# Fitting a nanobody to a sponge death domain-containing protein

The site posed a problem of mixed chemistry: a binder had to cover exposed aromatic and aliphatic side chains while accommodating the acidic residues beside them, which are costly to strip of water. The target was a death domain-containing protein from the sponge Geodia barretti, and the binder was a 115-residue nanobody. All structures and binding effects were computed rather than measured, and may be mistaken.

Target sequence: MFELWFTDESSVESSTAATSIPSASDAPLPAPPTPETKPLGIKDLFSVCSELVGVAHKWKKVGLALRLDPDLLDRIEAKKNDVEDNLSDTLKEWLKKSYDTESFGDPSWKLLVDAVAHRAGGKDRALAMEIAAKYDVPPPQ

Starting nanobody: QLQLVESGGGLVQAGGSMRLSCAASRNIRLHITGWHRQAPGKQRELVAKILFGVTDAADSVKGRFTISRDNTKNTVYLQMNSLKVEDTAVYYCAAFPLPIGRDYWGQGTQVTVSS

The two are predicted to dock like this:
């Protein structure tokens, strides 16, 4: 089921610097990304939409909790689309990094889980716990 | 139950075009819908999928195949352009209801691309 609809062909490059770096002993090599820190991108849009379909009616709260610009979310709302279309547009903007990534980190399952569970995001803790378990990231705080 | 019926397959020369249709027996707006294909002796593979208007396609067909959906007709389309012999396969329409459920599959339609 999951594998039939989602492929690894769009693999995210997580490699550290090559071993040919002459000064590797002067600083520790970066750790490989863990599941909680693995960056998501546009290739992951299907996955994030499918996990959040049950909270599509809270799309704007989710967008606010993901730290998207309220003016951007108002423009999405003004299109007068269904809530599911608004959710997908919101998550697309999030995956495009249309927020302060330096302060809040790159898109990740952990960020999504925390946003879904947060009061500002709709406080859907049960869904957040389910997603956290499925993608092997820490549960929401 | 959801029933899926493919149509539009057949024989086409390499470089040609073909459109597949998949008619659903009920509303599919809240389904991941799309097309898979299986060549003889090979595993079934995803060709293209659509959810709400978000589309994606396998790298081997990007730029040549376009998926679309008409929710008023409960129908999913696969426009196949610049066809190659390696596109020869049985093409299956599939749908997966969100948030959870089982996959529904059509019976398949043969696409044969001749050189």
């Amino acid at each position: 089921m999951f594998e039939l609809w989602f492929t690894d062909e769009s693999s995210v490059e997580s490699s550290t610097a090559a071993t040919s770096i002459p000064s590797a002993s002067d600083a520790p090599l970066p750790a490989p990304p863990t599941p909680e820190t693995k960056p998501l991108g546009i290739k992951d849009l299907f996955s994030v939409c499918s996990e959040l379909v049950g909270v599509a009616h809270k799309w704007k709260k989710v967008g606010l909790a993901l730290r998207l610009d309220p003016d951007l979310l108002d423009r999405i709302e003004a299109k007068k689309n269904d809530v599911e279309d608004n959710l997908s547009d919101t998550l697309k903007e999030w995956l495009k990094k249309s927020y302060d990534t330096e302060s809040f980190g790159d898109p990740s399952w952990k960020l999504l889980v925390d946003a879904v569970a947060h009061r500002a995001g709709g406080k859907d803790r049960a869904l957040a716990m389910e997603i956290a378990a499925k993608y092997d990231v820490p549960p929401p705080q | 139950q959801l029933q899926l019926v493919e149509s539009g397959g057949g024989l086409v020369q390499a470089g040609g075009s073909m459109r597949l249709s998949c008619a659903a027996s009920r509303n599919i707006r809240l389904h991941i819908t799309g097309w898979h294909r299986q060549a003889p002796g090979k595993q079934r593979e995803l060709v293209a999928k659509i959810l709400f208007g978000v589309t994606d396609a396998a790298d081997s067909v990007k730029g040549r195949f376009t998926i679309s959906r008409d929710n008023t007709k409960n129908t999913v389309y696969l426009q196949m352009n610049s066809l190659k012999v390696e596109d020869t396969a049985v093409y299956y329409c599939a749908a997966f209801p969100l948030p959870i459920g089982r996959d529904y599959w059509g019976q398949g339609t043969q696409v044969t691309v001749s050189s």

Numbering ran sequentially along each chain, without an antibody scheme. In the starting model, binder I32, H36, L46, K49, A94 and F96 surrounded target W5, while binder I32, K49, L51 and V54 covered target F46. Each trial was built on the best design so far, called the baseline, and compared with it.

## CDR1, CDR2 and the target's helices

Trial 1, mutations L30K and G53N: predicted binding improved greatly relative to the starting baseline. Binder G53 in CDR2 had lacked a steady partner. Asparagine lay against target D85, made a backbone hydrogen bond to it, and also hydrogen-bonded to target S88 and D89. A neutral amide plausibly suited this acidic, polar patch. In CDR1, binder position 30 moved from target E84 to target V53. Binder F52 also gained target C49, while binder R29 stopped resting on target D82. Neither mutation was tested alone, and both were carried forward.

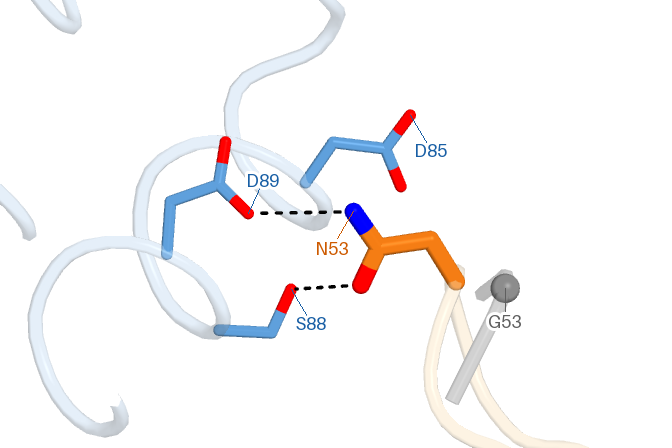
G53N with target D85, S88 and D89, showing the old residue in gray, the new side chain in orange and target residues in blue. Here and below, any dashes link polar atoms that lie close in one sampled model; the text follows the consensus of the predictions, so the two can differ.

In trial 2, K49F with D56V was predicted to be severely detrimental to binding. Binder K49 had hydrogen-bonded to the backbone of target W5 and lain against target W5 and F46, whereas binder D56 only grazed target F46. The variant could not be placed reliably. A phenyl ring cannot donate lysine's hydrogen bond, which offered one possible explanation.

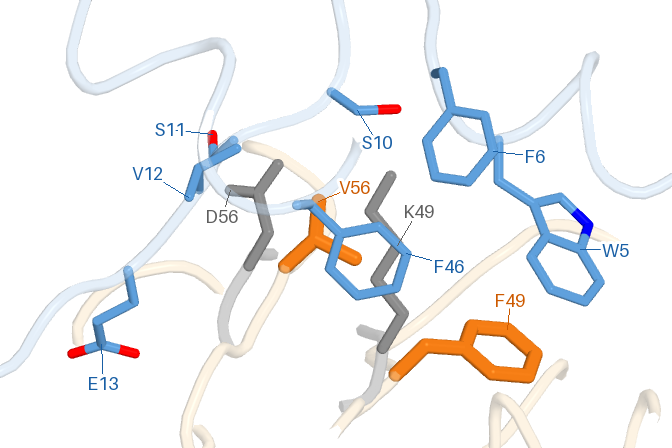
K49F and D56V, with target residues including W5, F6 and F46.

Trial 3 compared the I32N, K49W variant with the baseline, and its modelled binding was judged far worse. Binder I32 had touched target W5, F6 and F46, an aromatic cluster likely to suit an amide poorly. Tryptophan meanwhile replaced the flexible, hydrogen-bonding binder K49 with rigid bulk. No dependable pose emerged, and either mutation could have been responsible.

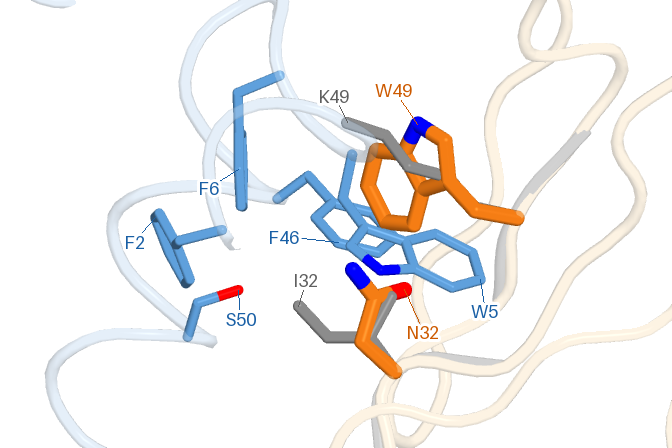
I32N and K49W laid onto the earlier design's pose, with target F2, W5, F6, F46 and S50.

After L51F and L98V in trial 4, the expected affinity was much lower. Binder L51 had fitted against target F46, C49 and S50, and binder L98 in CDR3 against target S50 and V53. The new arrangement was uncertain, but the ring may have crowded the helix, or the shorter valine may have left a gap.

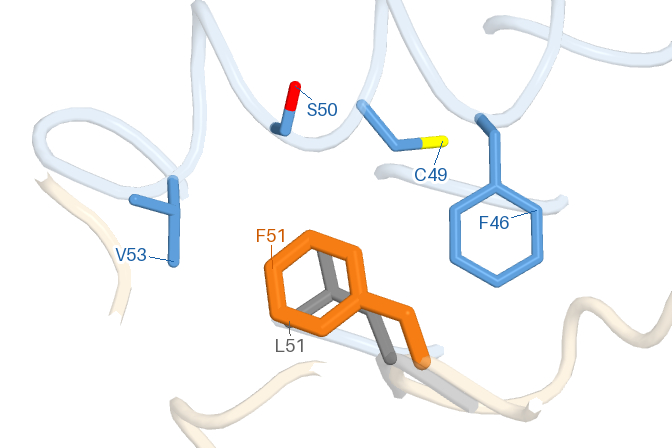
L51F with target F46, C49, S50 and V53.

Trial 5, mutations R29S and D56E: predicted binding improved over the baseline. Binder R29 had formed salt bridges with target D82, E84 and D85, and serine kept no lasting contact. At binder position 56, the longer glutamate settled against target F46, which aspartate had hardly reached. The salt bridges thus appeared dispensable, although the gain could not be assigned to either mutation. Both entered the baseline.

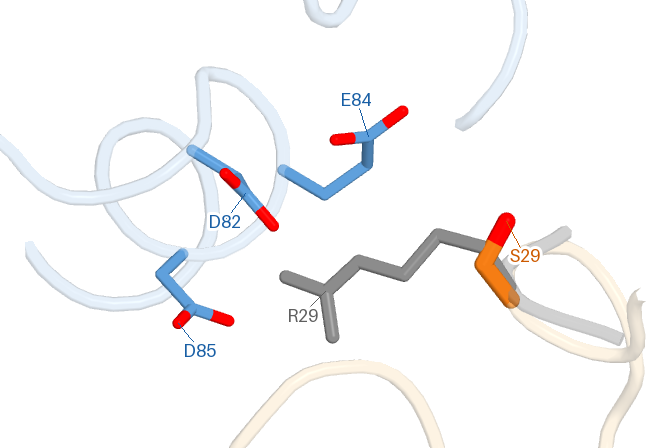
R29S with target D82, E84 and D85.

For binding the target, trial 6's K30N and V54F were computed to be strongly detrimental. Binder K30 had leaned on target V53, and binder V54 on target L45 and F46. The model found no convincing placement for the variant. A surface that accommodated valine may have had too little room for a ring, though shortening the lysine could also have mattered.

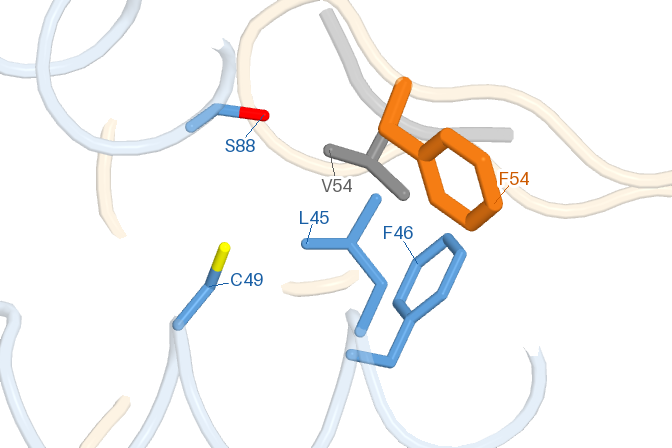
V54F with target L45, F46, C49 and S88.

The G34T, L51E variant of trial 7 was predicted to bind far worse than the baseline. Binder G34 had sat at the edge of target W5, where threonine would need more space. Glutamate put a charge where binder L51 had covered target F46, C49 and S50. Burying that carboxylate was a plausible cost, but there was no trustworthy pose to confirm it.

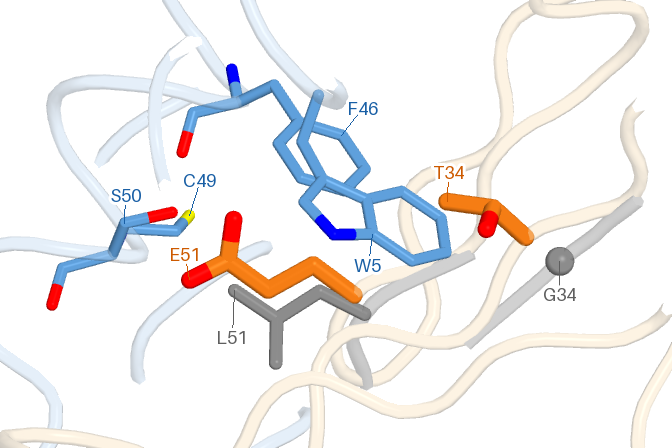
L51E and G34T laid onto the earlier design's pose, with target W5, F46, C49 and S50.

## The aromatic cluster and its borders

After I32L and L98G in trial 8, computed affinity fell sharply. Leucine at binder position 32 still met target W5, F6 and F46, but glycine gave up the contacts of binder L98 with target S50 and V53. Binder K30 also left target V53 for a salt bridge with target E84. Lost nonpolar cover and a more flexible CDR3 were likely contributors.

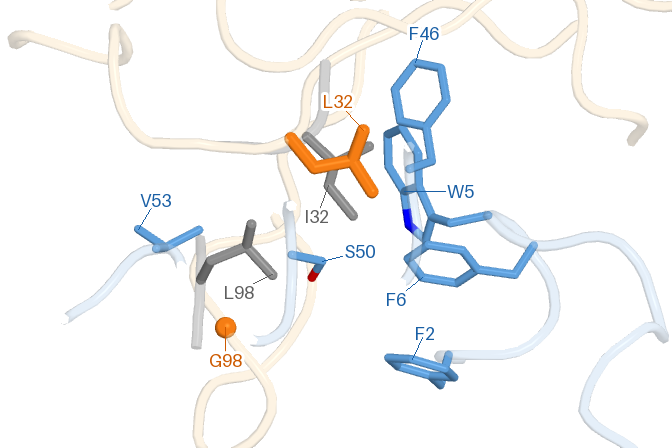
I32L and L98G with target F2, W5, F6, F46, S50 and V53.

Trial 9, mutations I32L and R102G: predicted binding weakened relative to the baseline. This time binder L32 held target W5 and F46 but missed F6, and binder position 102 lost its faint contact with target M1. Both variants containing I32L had fared poorly, hinting that isoleucine's branching fitted better, though neither isolated the mutation.

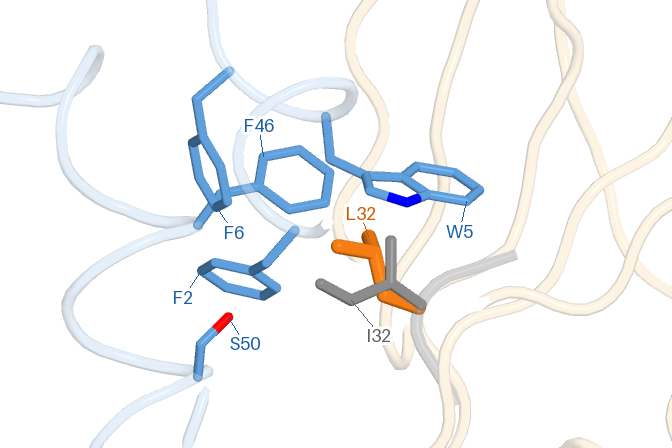
I32L with target F2, W5, F6, F46 and S50.

In trial 10, V54Y with A95M was highly detrimental to modelled binding. Binder V54 had nestled against target L45 and F46, and binder A95 had only brushed target W5. As with V54F, an aromatic replacement came with an unresolved pose. That was consistent with a size limit, although methionine might separately have disturbed the base of CDR3.

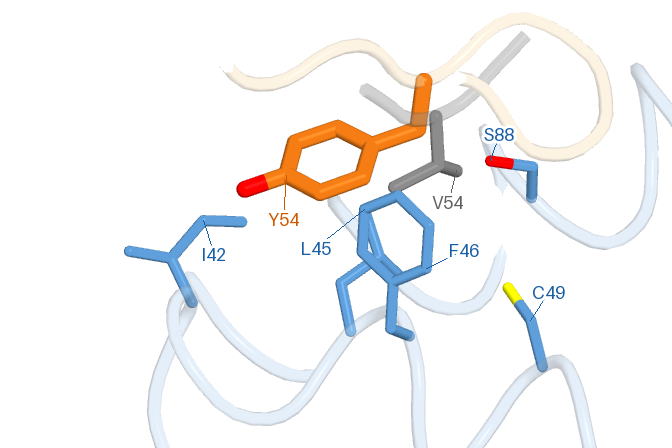
V54Y with target I42, L45, F46, C49 and S88.

Trial 11 set I32Y and P99A against the baseline, and predicted binding was far worse. Of the target rings that binder I32 had touched, tyrosine retained only F46. Alanine lost the slight contact of binder P99 with target V53. The nanobody shifted, separating binder H36 from target W5 and the L4 backbone, and binder K30 from target V53. Tyrosine's bulk or a loosened CDR3 could have driven the movement.

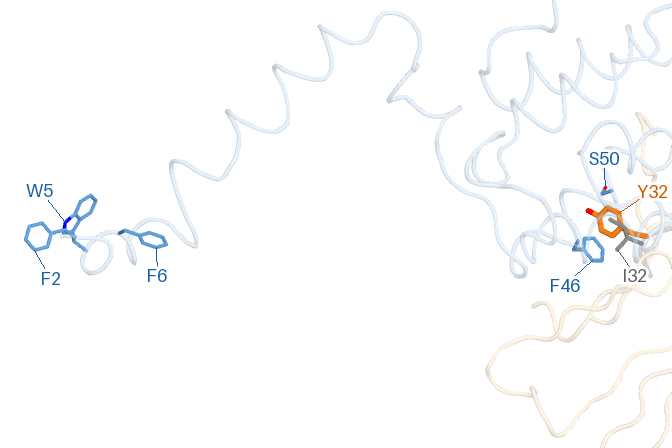
I32Y with target F2, W5, F6, F46 and S50.

After G34E and D103V in trial 12, the expected affinity was lower. Binder D103 had touched target M1 and hydrogen-bonded to target W5, which a valine side chain cannot do. In a displaced pose, binder V103 met target A24, while binder E34 met target S23 and hydrogen-bonded to the A24 backbone. Binder I32 and H36 lost target W5, and H36 also lost its bond to target L4. The new contacts apparently did not compensate.

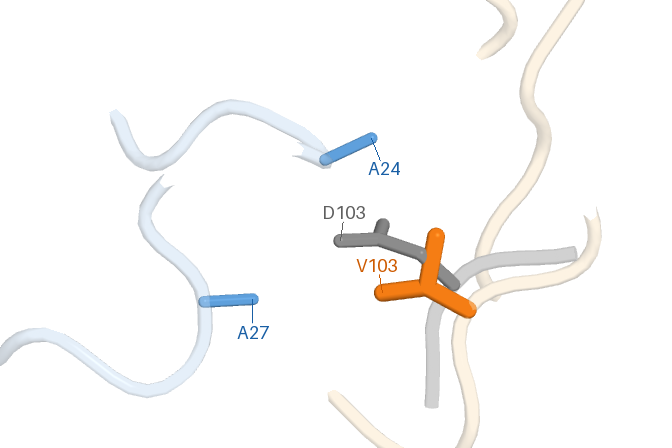
D103V with target A24 and A27, the old binder laid onto the new pose.

## CDR3 and the neighboring loops

Trial 13, mutations L98P and D103S: computed binding improved relative to the baseline. Binder P98 preserved leucine's contacts with target S50 and V53. Binder S103 kept the hydrogen bond to target W5 but let go of M1. Elsewhere, binder L51 gained target V53 and binder F96 lost target F2. Proline may have steadied the loop, and serine may have supplied the bond at a lower desolvation cost. Both were carried forward, their separate effects unknown.

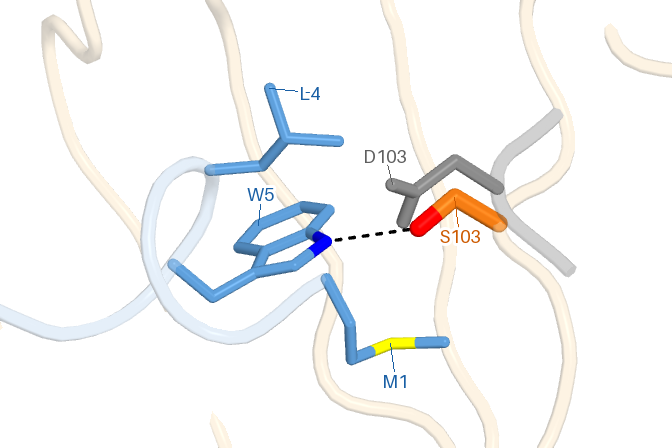
D103S with target M1, L4 and W5.

In trial 14, F52L with R102K was predicted to harm binding greatly. Binder F52 had spanned target C49, V53, E84 and S88, and leucine no longer reached V53. Binder L51 lost that target valine too, and binder N53 lost its backbone hydrogen bond to target D85. Binder position 102 gave up only a marginal contact with target M1, suggesting that the missing ring mattered more, perhaps as a brace for CDR2.

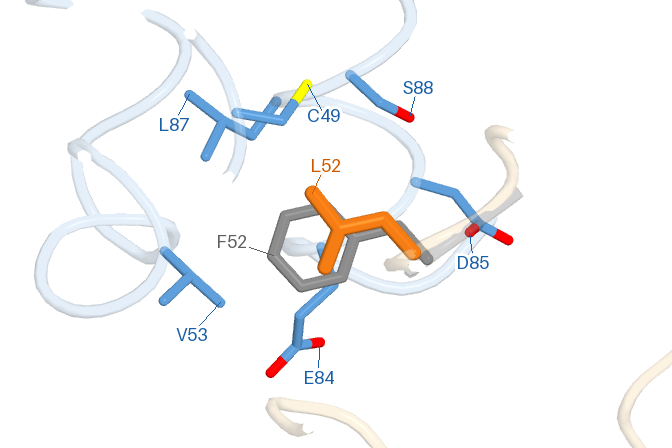
F52L with target C49, V53, E84, D85, L87 and S88.

The H31L, P99L variant of trial 15 was judged far worse than the baseline in modelled binding. Binder H31 had no stable partner, binder P99 merely skimmed target S50, E51 and K134, and neither leucine engaged the target. These contacts did not explain so large a drop. However, binder P98 lost target S50, binder S103 lost its bond to target W5, and binder K30 moved from target V53 to E84, suggesting altered loop shapes.

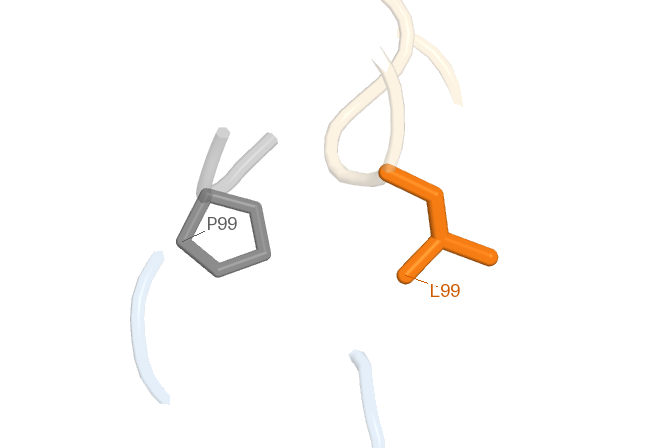
P99L, with the old binder laid onto the new pose and no target residue near enough to draw.

After F96Y and P99L in trial 16, predicted affinity was much lower. Binder F96 had rested on target M1 and W5, but neither new side chain held a steady contact. Binder H36 and K49 lost their hydrogen bonds to the target backbone, and binder A94 lost target W5. The recurrence of indirect losses with P99L supported a structural role for that proline.

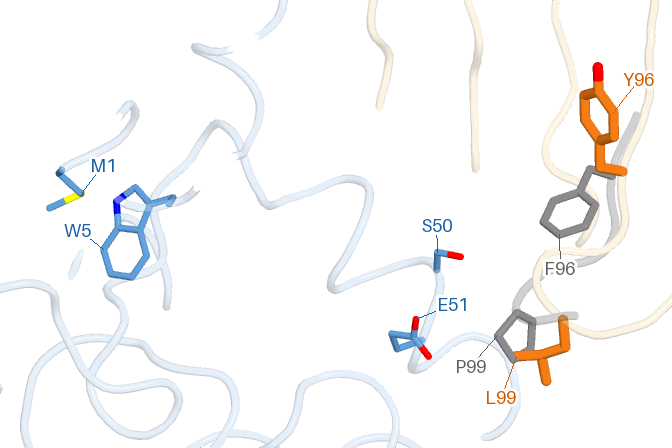
F96Y and P99L with target M1, W5, S50 and E51.

Trial 17, mutations T33M and F96Y: computed binding weakened greatly relative to the baseline. Binder position 33 remained at the fringe of target W5, and binder Y96 kept target W5 but not M1. Binder H36 lost its bond to target L4, binder A94 left target W5, and binder P98 left target S50. The longer methionine may have displaced its neighbors.

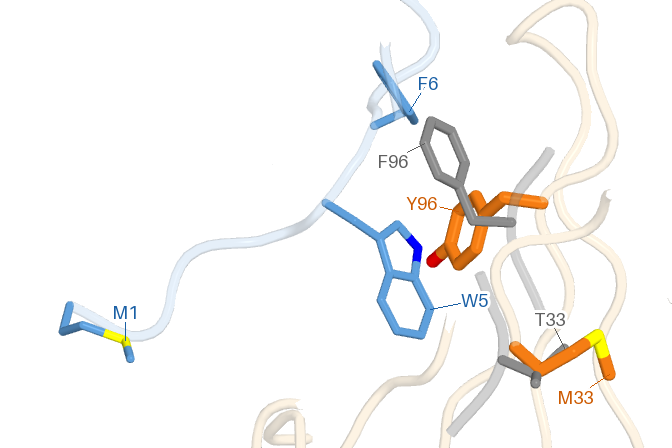
F96Y and T33M with target M1, W5 and F6.

In trial 18, F96Y with R102E was roughly neutral for predicted binding, and the baseline stood. Binder Y96 again touched target W5 without M1, and binder E102 had no lasting partner. Unless the mutations offset each other, tyrosine was tolerable here, pointing to P99L and T33M as the likelier liabilities in the preceding trials.

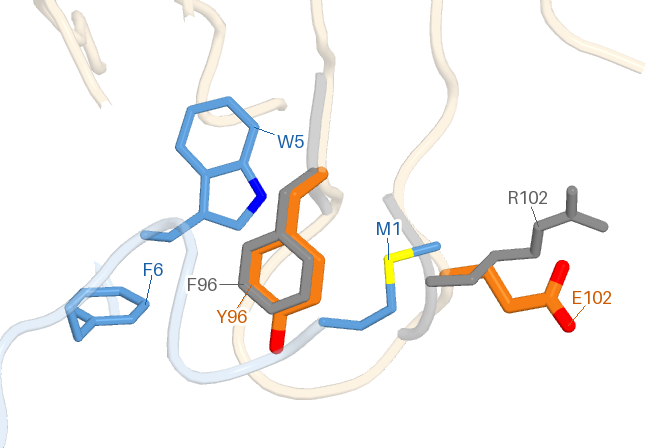
F96Y and R102E with target M1, W5 and F6.

## The whole interface

The best design came from trial 13 and carried R29S, L30K, G53N, D56E, L98P and D103S. Its interface was modelled with confidence, and its predicted binding was far better than that of the starting nanobody.

Final nanobody: QLQLVESGGGLVQAGGSMRLSCAASRNISKHITGWHRQAPGKQRELVAKILFNVTEAADSVKGRFTISRDNTKNTVYLQMNSLKVEDTAVYYCAAFPPPIGRSYWGQGTQVTVSS

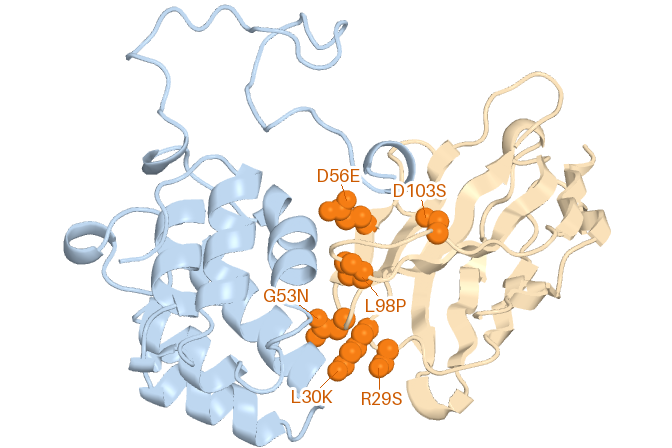
The final complex, with the target pale blue, the binder pale orange and side chains that differ from the start as orange spheres.

The predictions favored enclosing target W5 with nonpolar binder I32, L46 and A94 and an aromatic ring at position 96, secured by hydrogen bonds from binder H36, K49 and S103. Across target F46, C49 and V53, they favored moderate aliphatic side chains at binder positions 51 and 54, phenylalanine at 52 and proline at 98, with binder K30 and E56 lending their long side chains. At target D85, S88 and D89, the preferred designs offered neutral hydrogen bonding through binder N53 and did without the nearby salt bridges of binder R29.

The predictions argued against extra bulk at binder positions 32, 33, 34, 51 and 54, charge at 51, shrinking F52 or stripping position 98, and replacing K49 or P99. Because the mutations came in pairs, each of these single-position preferences remained an inference.